# Mutating an antibody Fv against a HEAT repeat protein

The target is a HEAT repeat protein from Kineococcus xinjiangensis: MPLDCCDDHEQYRRDKVADIQGQDVIAATDALLELALNDPDRAFVEDLLVRVLEQPGAVDVRALAVTCLGHTARIHGAIGHHRVLPLLAGLRNDLDPDVACRVDDALGDIEMFAPPSSGSESG

The starting Fv, numbered sequentially along each chain: VH: QVQLVQSGPEVKKPGASVKVSCKASGYTFTSHYISWVRQAPGQGLEWLGWIYVKSGETNYAQKFQGRVTMTTDTSTSTASMELRSLRSDDTAVYYCARDFIIVNIRTGRISGSWSSPWGQGTLVTVSS VL: DIQMTQSPVSLSASVGDRVTITCRASQSVGRFLNWYQQKPGRAPKLLIYYASILQTGGPSRFSGRGSETEFSLTISSLQPEDFATYYCQQSGSLPYTFGQGTKLEIK

The predicted pose of the binder on its target:
């Protein structure tokens, strides 16, 4: 059990989450993208993305989170359909067009790489 | 903050080899791919290949197969590209770049990539 | 290899103009199309990735559209700092390939 590896990874996550939650939109979007693409834990990444989308926040961060749900499906071949699909369906009606316009791309990625009937685990 | 700093310019004769280095800082070096791209004077951009830092796995463009070797040294956070059997048309600025990559989990193939940031470039001049 | 063809190869425009640059792939690349900006003597800088996502810190006047084989980059109101060469790059298939570039010059 490599304790140093685990400690470094948890600090990496904490640092990125702090940036995502911060006021600097550039730092937040950089951190969100890096974490979504590089963290191996799909459930952790998915939960983070869903939380970003369920809260008020900068349009650029929320729009990127939509796209990153699609990336997560591509990377892992799985997504939590029961949580993610209703969220995305609601975001089609988001008042900000930058968020709403990314939904179909994310749904397309999910259909292609993590379809509900493919044997991918929901959640 | 994220920075890729490349080695200085090189002048070589045809038939020689060159090794360009690229030192990374400000991010987790082992979590990313590094691409190498070149630009001949007054010309466009040409991708040479990438290396996955963590594993050392490489993919080279067919044009450079057999002539290029990409390596990393994680203890110094340095990527290197060696181009052998140089010709005058290898004269170019050589760039390293940090890649973000999406891998298709079902096929294991790279399904997308983009590069940010890029190193400052290294001019390699090959002249007889 | 997938050939990427940009149009136009050069363009003269004035500050404030709306400009569109196009990029065509010889085969489908899905949405794996990136745009880079390069100023003389400088490294390329990522501007747009995944066809339409503006890189962090990029100006909102830049937008990308397209999928499969046809893509465009639009600058809604040119600024003096936008005069540069723009390259599209596909990353849907190895080897990654670039368009030949579009040089945007001040009129």
């Amino acid at each position: 059990m490599p304790l140093d590896c685990c400690d470094d990874h948890e600090q990496y996550r904490r640092d990125k989450v702090a940036d995502i939650q911060g006021q600097d939109v550039i730092a937040a979007t950089d951190a969100l993208l890096e974490l979504a693409l590089n963290d191996p834990d799909r459930a952790f990444v998915e939960d983070l993305l869903v939380r970003v989308l369920e809260q008020p926040g900068a349009v650029d961060v929320r729009a990127l989170a939509v796209t990153c749900l699609g990336h997560t499906a591509r990377i892992h071949g799985a997504i939590g359909h029961h949580r993610v699909l209703p969220l995305l369906a609601g975001l089609r009606n988001d008042l900000d067009p930058d968020v709403a316009c990314r939904v179909d791309d994310a749904l397309g990625d999910i259909e292609m790489f993590a379809p509900p009937s493919s044997g991918s685990e929901s959640g | 903050q994220v920075q890729l700093v490349q080695s200085g310019p090189e002048v070589k004769k045809p038939g020689a080899s060159v090794k360009v280095s690229c030192k990374a800082s400000g991010y987790t070096f082992t979590s990313h791919y590094i691409s190498w791209v070149r630009q001949a004077p007054g010309q466009g951009l040409e991708w040479l290949g990438w290396i996955y830092v963590k594993s050392g796995e490489t993919n080279y463009a067919q044009k450079f197969q057999g002539r290029v070797t990409m390596t990393t040294d994680t203890s110094t956070s340095t990527a290197s590209m060696e181009l052998r059997s140089l010709r005058s048309d290898d004269t170019a600025v050589y760039y390293c770049a940090r890649d973000f990559i999406i891998v298709n989990i079902r096929t294991g193939r790279i399904s997308g990539s983009w590069s940010s940031p890029w190193g400052q470039g290294t001019l390699v001049t090959v002249s007889s | 290899d997938i050939q990427m063809t940009q149009s136009p190869v050069s363009l003269s425009a004035s500050v404030g103009d709306r400009v569109t640059i196009t990029c065509r792939a010889s085969q489908s690349v899905g949405r794996f199309l990136n745009w880079y900006q390069q100023k003389p003597g400088r490294a390329p800088k990522l501007l747009i990735y995944y066809a339409s996502i503006l890189q962090t810190g990029g100006p909102s006047r830049f937008s990308g559209r397209g999928s499969e084989t046809e893509f465009s980059l639009t600058i809604s109101s040119l600024q003096p700092e936008d005069f540069a060469t723009y390259y599209c790059q596909q990353s849907g298939s190895l080897p990654y390939t670039f368009g030949q570039g579009t040089k945007l010059e001040i009129k």

All structures here are computed, so every effect on binding is a prediction rather than a measurement.

## 1. Heavy H32Q/light T56K

Heavy H32 in CDR-H1 grazes target E34, while light T56 in CDR-L2 packs against target I26 and T29 and hydrogen-bonds to T29. With both mutations, predicted affinity falls sharply from the starting design, which remains the running best. No reliable pose emerges. A long, charged lysine may fit poorly where threonine nestled against a helix, though either mutation could be responsible.

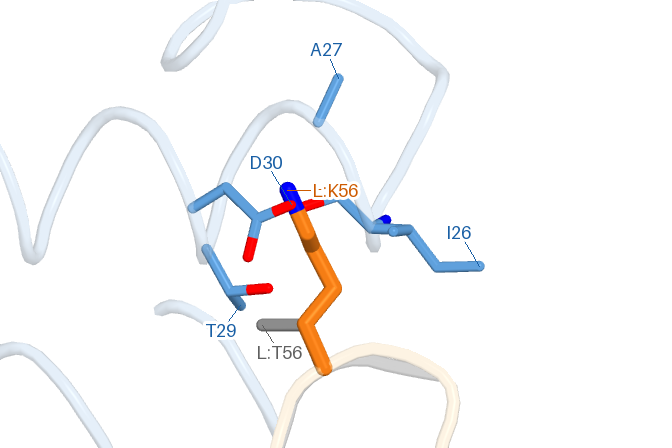
Light T56K, overlaid on the earlier pose near target I26, T29 and D30, with the old side chain gray, the new one orange and the target blue. Throughout, dashed lines are the polar contacts of just the one model drawn; a bond that most other predictions lack is treated as absent in the text.

## 2. Heavy Y27I/W114F

Heavy Y27 in CDR-H1 has no stable contact, and heavy W114 in CDR-H3 rests on target L33 and L37. These mutations would probably leave binding much the same, and they are not kept. The smaller ring reaches only L33, but heavy I102 now packs on L37, perhaps compensating.

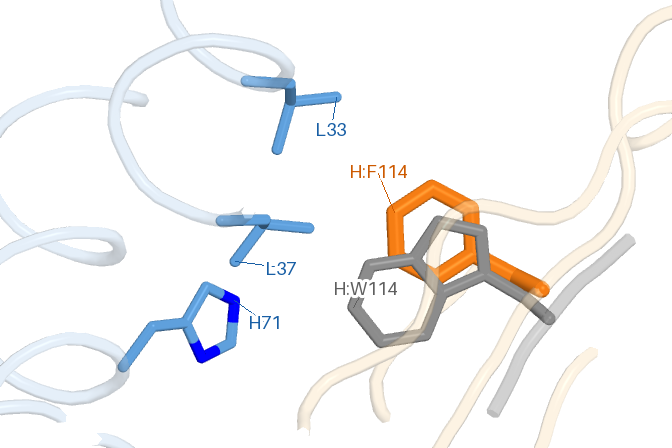
Heavy W114F with target L33, L37 and H71.

## 3. Heavy Y27F/light R31G

Heavy Y27 changes again, alongside light R31 in CDR-L1, which forms a salt bridge with target D105. This candidate is predicted to grip far worse and is dropped. It has no dependable pose. Glycine cannot form the salt bridge and may loosen the loop, but its effect is not isolated.

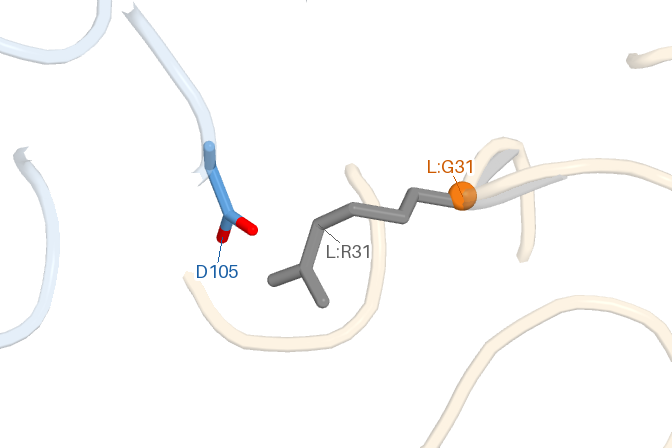
Light R31G, overlaid on the earlier pose beside target D105.

## 4. Heavy T28N/F100G

Heavy T28 in CDR-H1 brushes target Y12 and E34, and heavy F100 in CDR-H3 packs against target L37. Once both are replaced, the modelled interaction weakens greatly, so the running best stands. The pose is uncertain, but stripping an aromatic ring from a hydrophobic contact is a plausible cause.

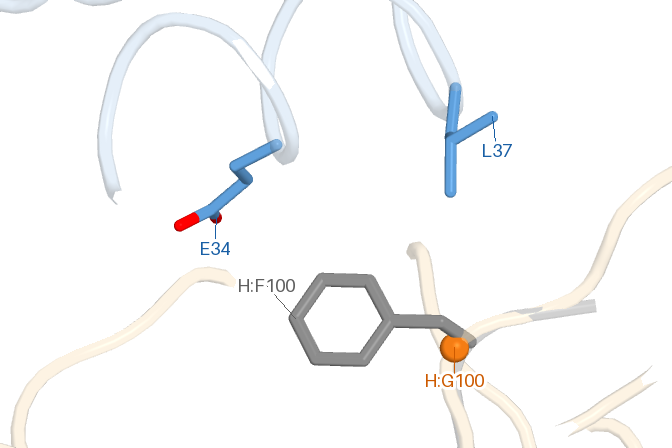
Heavy F100G, overlaid on the earlier pose near target E34 and L37.

## 5. Heavy Y27W

Heavy Y27, with no lasting hold on the target, now changes alone. Predicted affinity increases, and this becomes the running best. The tryptophan only skims target E34, but neighboring heavy T28 gains a hydrogen bond to it. The benefit may be indirect, through the positioning of CDR-H1.

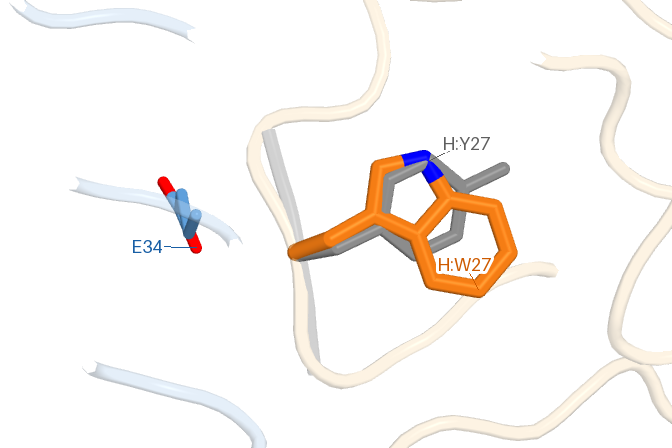
Heavy Y27W beside target E34, with the old binder overlaid on the new pose.

## 6. Heavy S31D/S111G

Heavy S31 in CDR-H1 lightly touches target N38, and the backbone of heavy S111 in CDR-H3 hydrogen-bonds to target R74. Binding would probably be compromised by this pair, which is set aside. Heavy D31 puts negative charge near target E34, and heavy T28 loses its bond there, suggesting repulsion. Heavy G111 also lets go of R74, so both mutations may contribute.

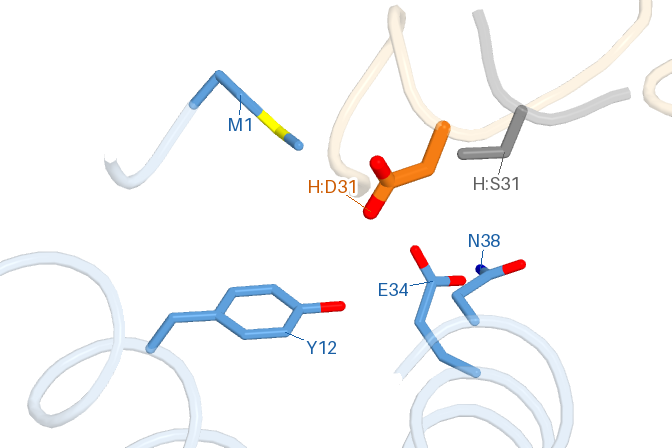
Heavy S31D with target Y12, E34 and N38.

## 7. Heavy S111D/light R31S

Heavy S111 has its backbone bond to target R74, while light R31 has no stable contact in the current model. With these mutations, the predicted grip is worse, and neither is kept. Yet heavy D111 forms a salt bridge with R74, and light Y50 trades packing on R74 for a hydrogen bond. The contacts do not clearly explain the loss.

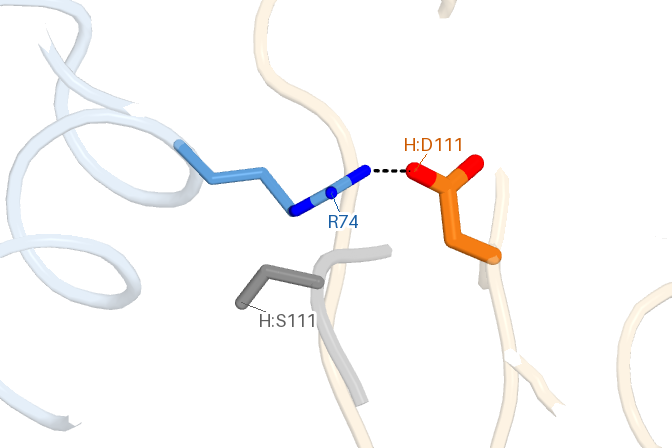
Heavy S111D beside target R74, with the old binder overlaid on the new pose.

## 8. Heavy R106V/light Y49L

Heavy R106 in CDR-H3 makes no consistent contact. Light Y49, a framework residue, packs against and hydrogen-bonds to target H71. Once these mutations are introduced, the computed interaction weakens severely, and the candidate is discarded. No credible pose is found. Leucine lacks tyrosine's ring and hydroxyl, which may matter at H71, although an effect on CDR-H3 shape is also possible.

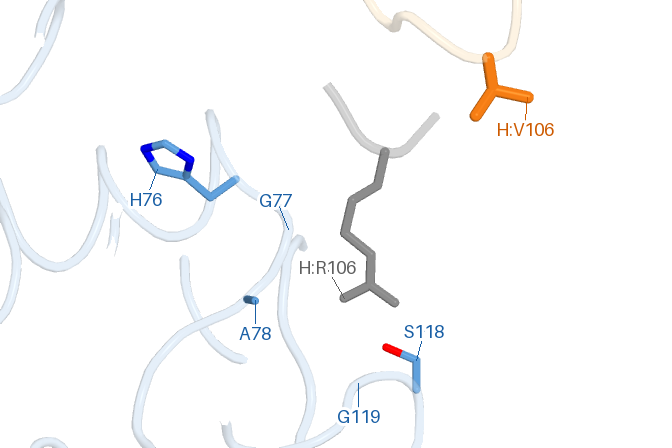
Heavy R106V, overlaid on the earlier pose near target H76, G77 and A78.

## 9. Heavy H32Y/light Y50D

Heavy H32 now grazes target N38, and light Y50 in CDR-L2 lies against target R74. Predicted affinity rises over the running best, and both mutations are carried forward. Heavy Y32 packs on and hydrogen-bonds to target E34, while light D50 forms a salt bridge with R74. Light R31 bridges to target D109, though it also sits near the like charge of R74. Both new side chains complement charged partners, so either could account for the gain.

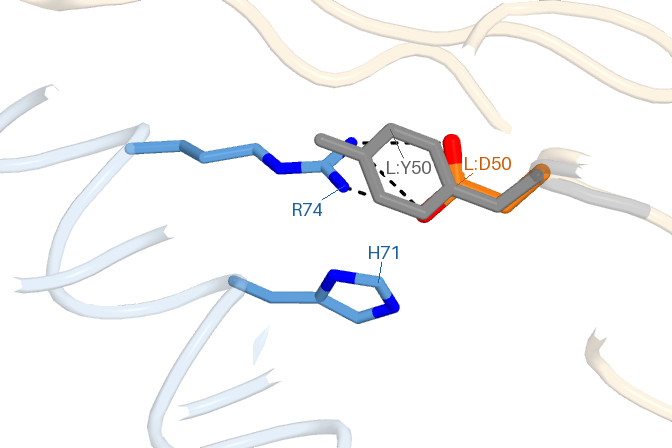
Light Y50D with target H71 and R74, with the old binder overlaid on the new pose.

## 10. Heavy I102L/N104D

In CDR-H3, heavy I102 packs against target L37, H71, R74 and I75, and heavy N104 hydrogen-bonds to the backbone of R74. Binding would probably be about unchanged, so the running best stays. Leucine keeps that packing except at L37, while aspartate merely brushes R74 and I75. Heavy Y32 loses its bond to target E34, and heavy S111 its packing on target F113. These contacts appear dispensable here.

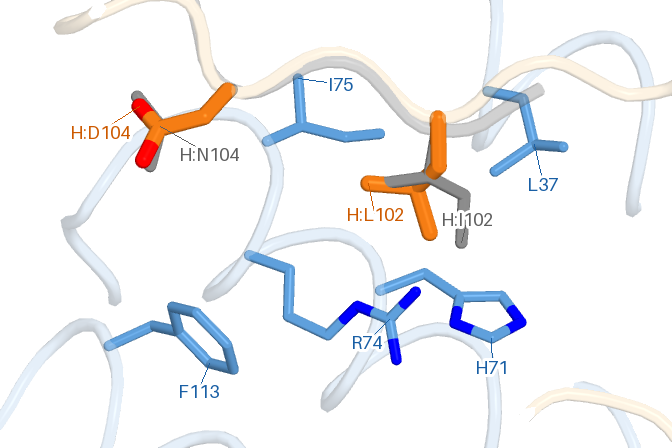
Heavy I102L/N104D with target L37, H71, R74, I75 and F113.

## 11. Heavy N104G/light R31K

Heavy N104 bonds to the backbone of target R74, and light R31 pairs with target D109 close to R74. This candidate is expected to grip far worse and is rejected. Its pose cannot be trusted. Since candidate 10 tolerates losing the heavy N104 bond, added loop flexibility from glycine is a possible cause, though the lysine is not ruled out.

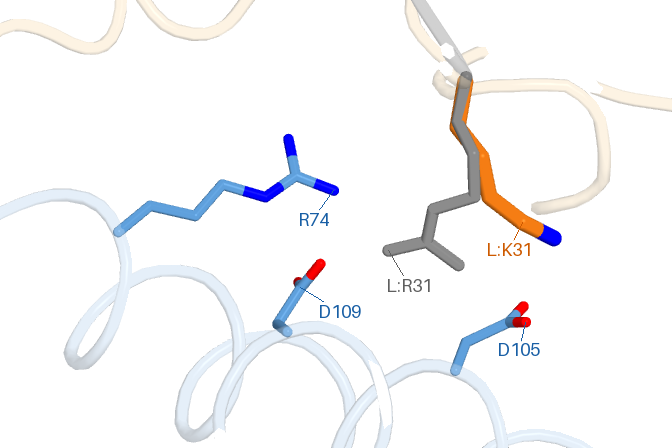
Light R31K, overlaid on the earlier pose near target R74, D105 and D109.

## 12. Heavy W27Y/S111W

Heavy W27 skims target D30 and E34, while heavy S111 has its backbone bond to target R74 and packs on target F113. Once both are mutated, the predicted interaction strengthens, giving a new running best. The restored heavy Y27 makes the same faint contacts. Heavy W111 preserves serine's contacts and adds packing on R74. A broad ring against arginine and phenylalanine is the likelier source of the gain, although it is not tested alone.

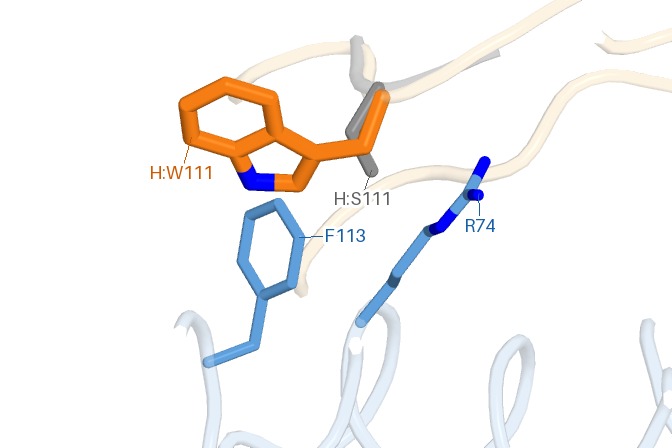
Heavy S111W with target R74 and F113.

## 13. Heavy I102G

Heavy I102 sits among target L37, H71, R74 and I75. Following this single mutation, predicted affinity drops steeply, and isoleucine stays. Glycine barely reaches L37. Heavy W111 shifts onto L37, H71 and I75, giving up target F113 and its bond to R74, and heavy W114 leaves target L33. A hydrophobic side chain at heavy 102 seems both to fill this space and to keep its neighbors in place.

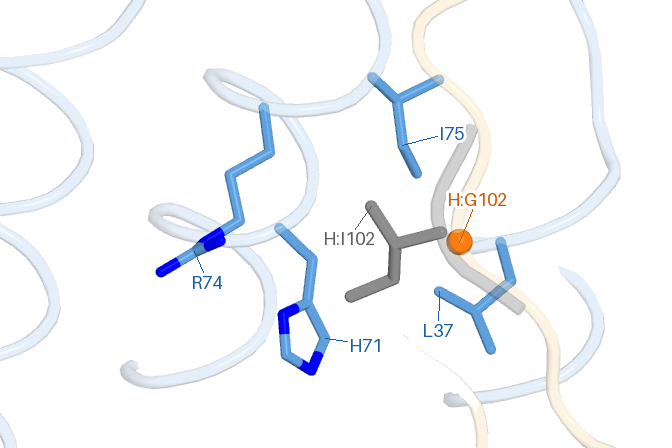
Heavy I102G with target L37, H71, R74 and I75.

## 14. Heavy I102V/light S52H

Heavy I102 changes again from the same hydrophobic setting, together with light S52 in CDR-L2, which hydrogen-bonds to target D105. Binding would probably improve, and this becomes the running best. Valine still packs on target H71, R74 and I75, though not L37. Histidine keeps the D105 bond and adds packing there. Light I53 gains contact with target R102, and light D50 no longer sits near the like charge of target D109. A better CDR-L2 fit may explain the gain, but the credit cannot be divided.

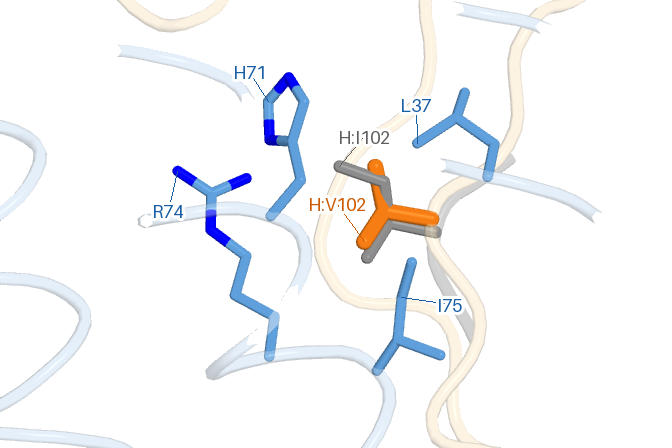
Heavy I102V with target L37, H71, R74 and I75.

## 15. Heavy W111Y/light R31K

Heavy W111 lies against target R74 and F113, and light R31 now forms salt bridges with target D105 and D109. With these mutations, the modelled grip is about the same, so they are not adopted. Tyrosine reproduces tryptophan's contacts, suggesting that either ring serves. Lysine keeps D109 but loses D105. Its tolerance here points toward the glycine as the trouble in candidate 11, though the backgrounds differ.

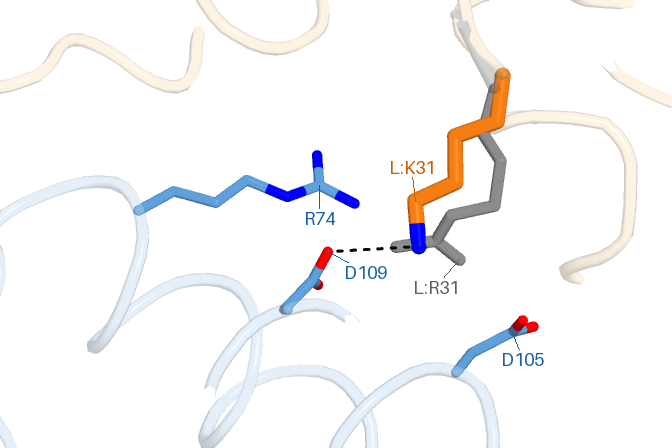
Light R31K with target R74, D105 and D109.

## 16. Heavy N104H

Heavy N104 still hydrogen-bonds to the backbone of target R74. Once histidine is introduced, the predicted interaction persists essentially unaltered, and the running best is retained. Histidine only brushes target R74, I75, H76 and G77. As with aspartate, losing the bond appears to cost little.

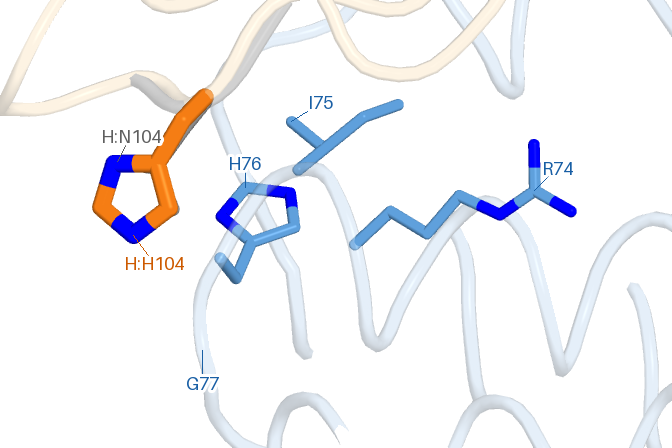
Heavy N104H with target R74, I75, H76 and G77.

## 17. Heavy Y32S/light L54F

Heavy Y32 packs on and hydrogen-bonds to target E34, while light L54 in CDR-L2 grazes target R102. Predicted affinity is roughly maintained, and the pair is not kept. Serine loses E34, and heavy V102 leaves target H71, but the light F54 backbone bonds to R102 and heavy T28 packs on target Y12. The gains may offset the losses, or heavy Y32 may contribute little.

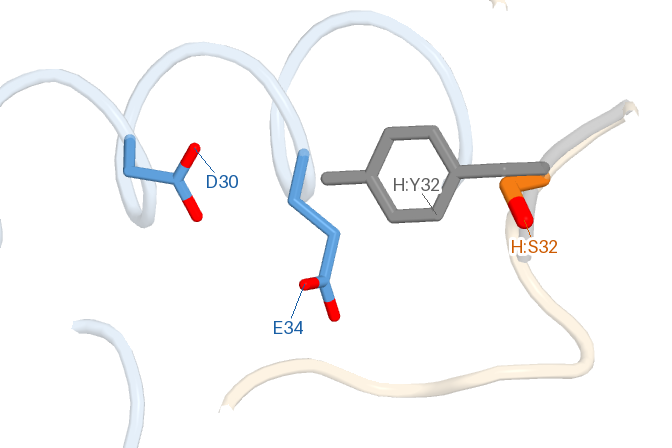
Heavy Y32S with target D30 and E34.

## What the target wants from a binder

The best design overall is candidate 14, which carries heavy H32Y/I102V/S111W and light Y50D/S52H and is predicted to bind far better than the start: VH: QVQLVQSGPEVKKPGASVKVSCKASGYTFTSYYISWVRQAPGQGLEWLGWIYVKSGETNYAQKFQGRVTMTTDTSTSTASMELRSLRSDDTAVYYCARDFIVVNIRTGRIWGSWSSPWGQGTLVTVSS VL: DIQMTQSPVSLSASVGDRVTITCRASQSVGRFLNWYQQKPGRAPKLLIYDAHILQTGGPSRFSGRGSETEFSLTISSLQPEDFATYYCQQSGSLPYTFGQGTKLEIK

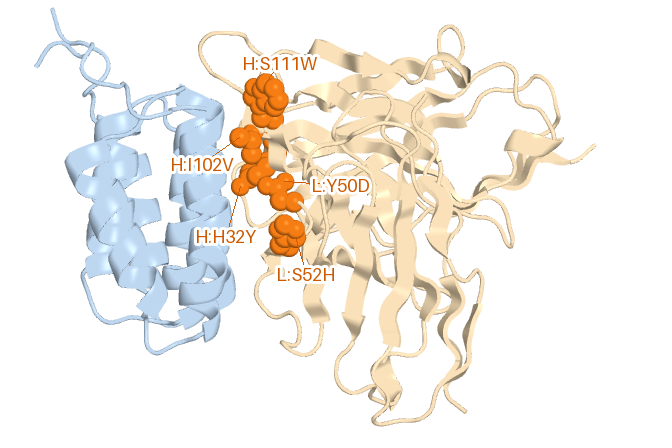
The final complex, with the target pale blue, the binder pale orange and side chains that differ from the start as orange spheres.

The predictions favor a hydrophobic CDR-H3 against the target's helices. Heavy F100 and W114 cover target L33 and L37, and heavy I105 meets target I75 and H76. Heavy 102 needs an aliphatic side chain against target H71, R74 and I75, with valine, isoleucine and leucine all serving. Heavy 111 does best with tryptophan or tyrosine against target R74 and F113.

Around this core, the models favor complementary polar groups: light D50 for target R74, a positive light 31 near target D109, light H52 for target D105, and heavy R98 for target D30. Heavy T28 and Y32 hydrogen-bond to target E34, though the tyrosine appears replaceable. Heavy 104 accepts several polar residues.

The clearest thing to avoid is glycine at heavy 102. Evidence from paired mutations also argues against glycine at heavy 100, 104 and 111 or light 31, against negative charge near target E34, and for keeping light Y49 and T56. A new salt bridge alone does not guarantee better predicted binding, as the candidate with heavy D111 shows.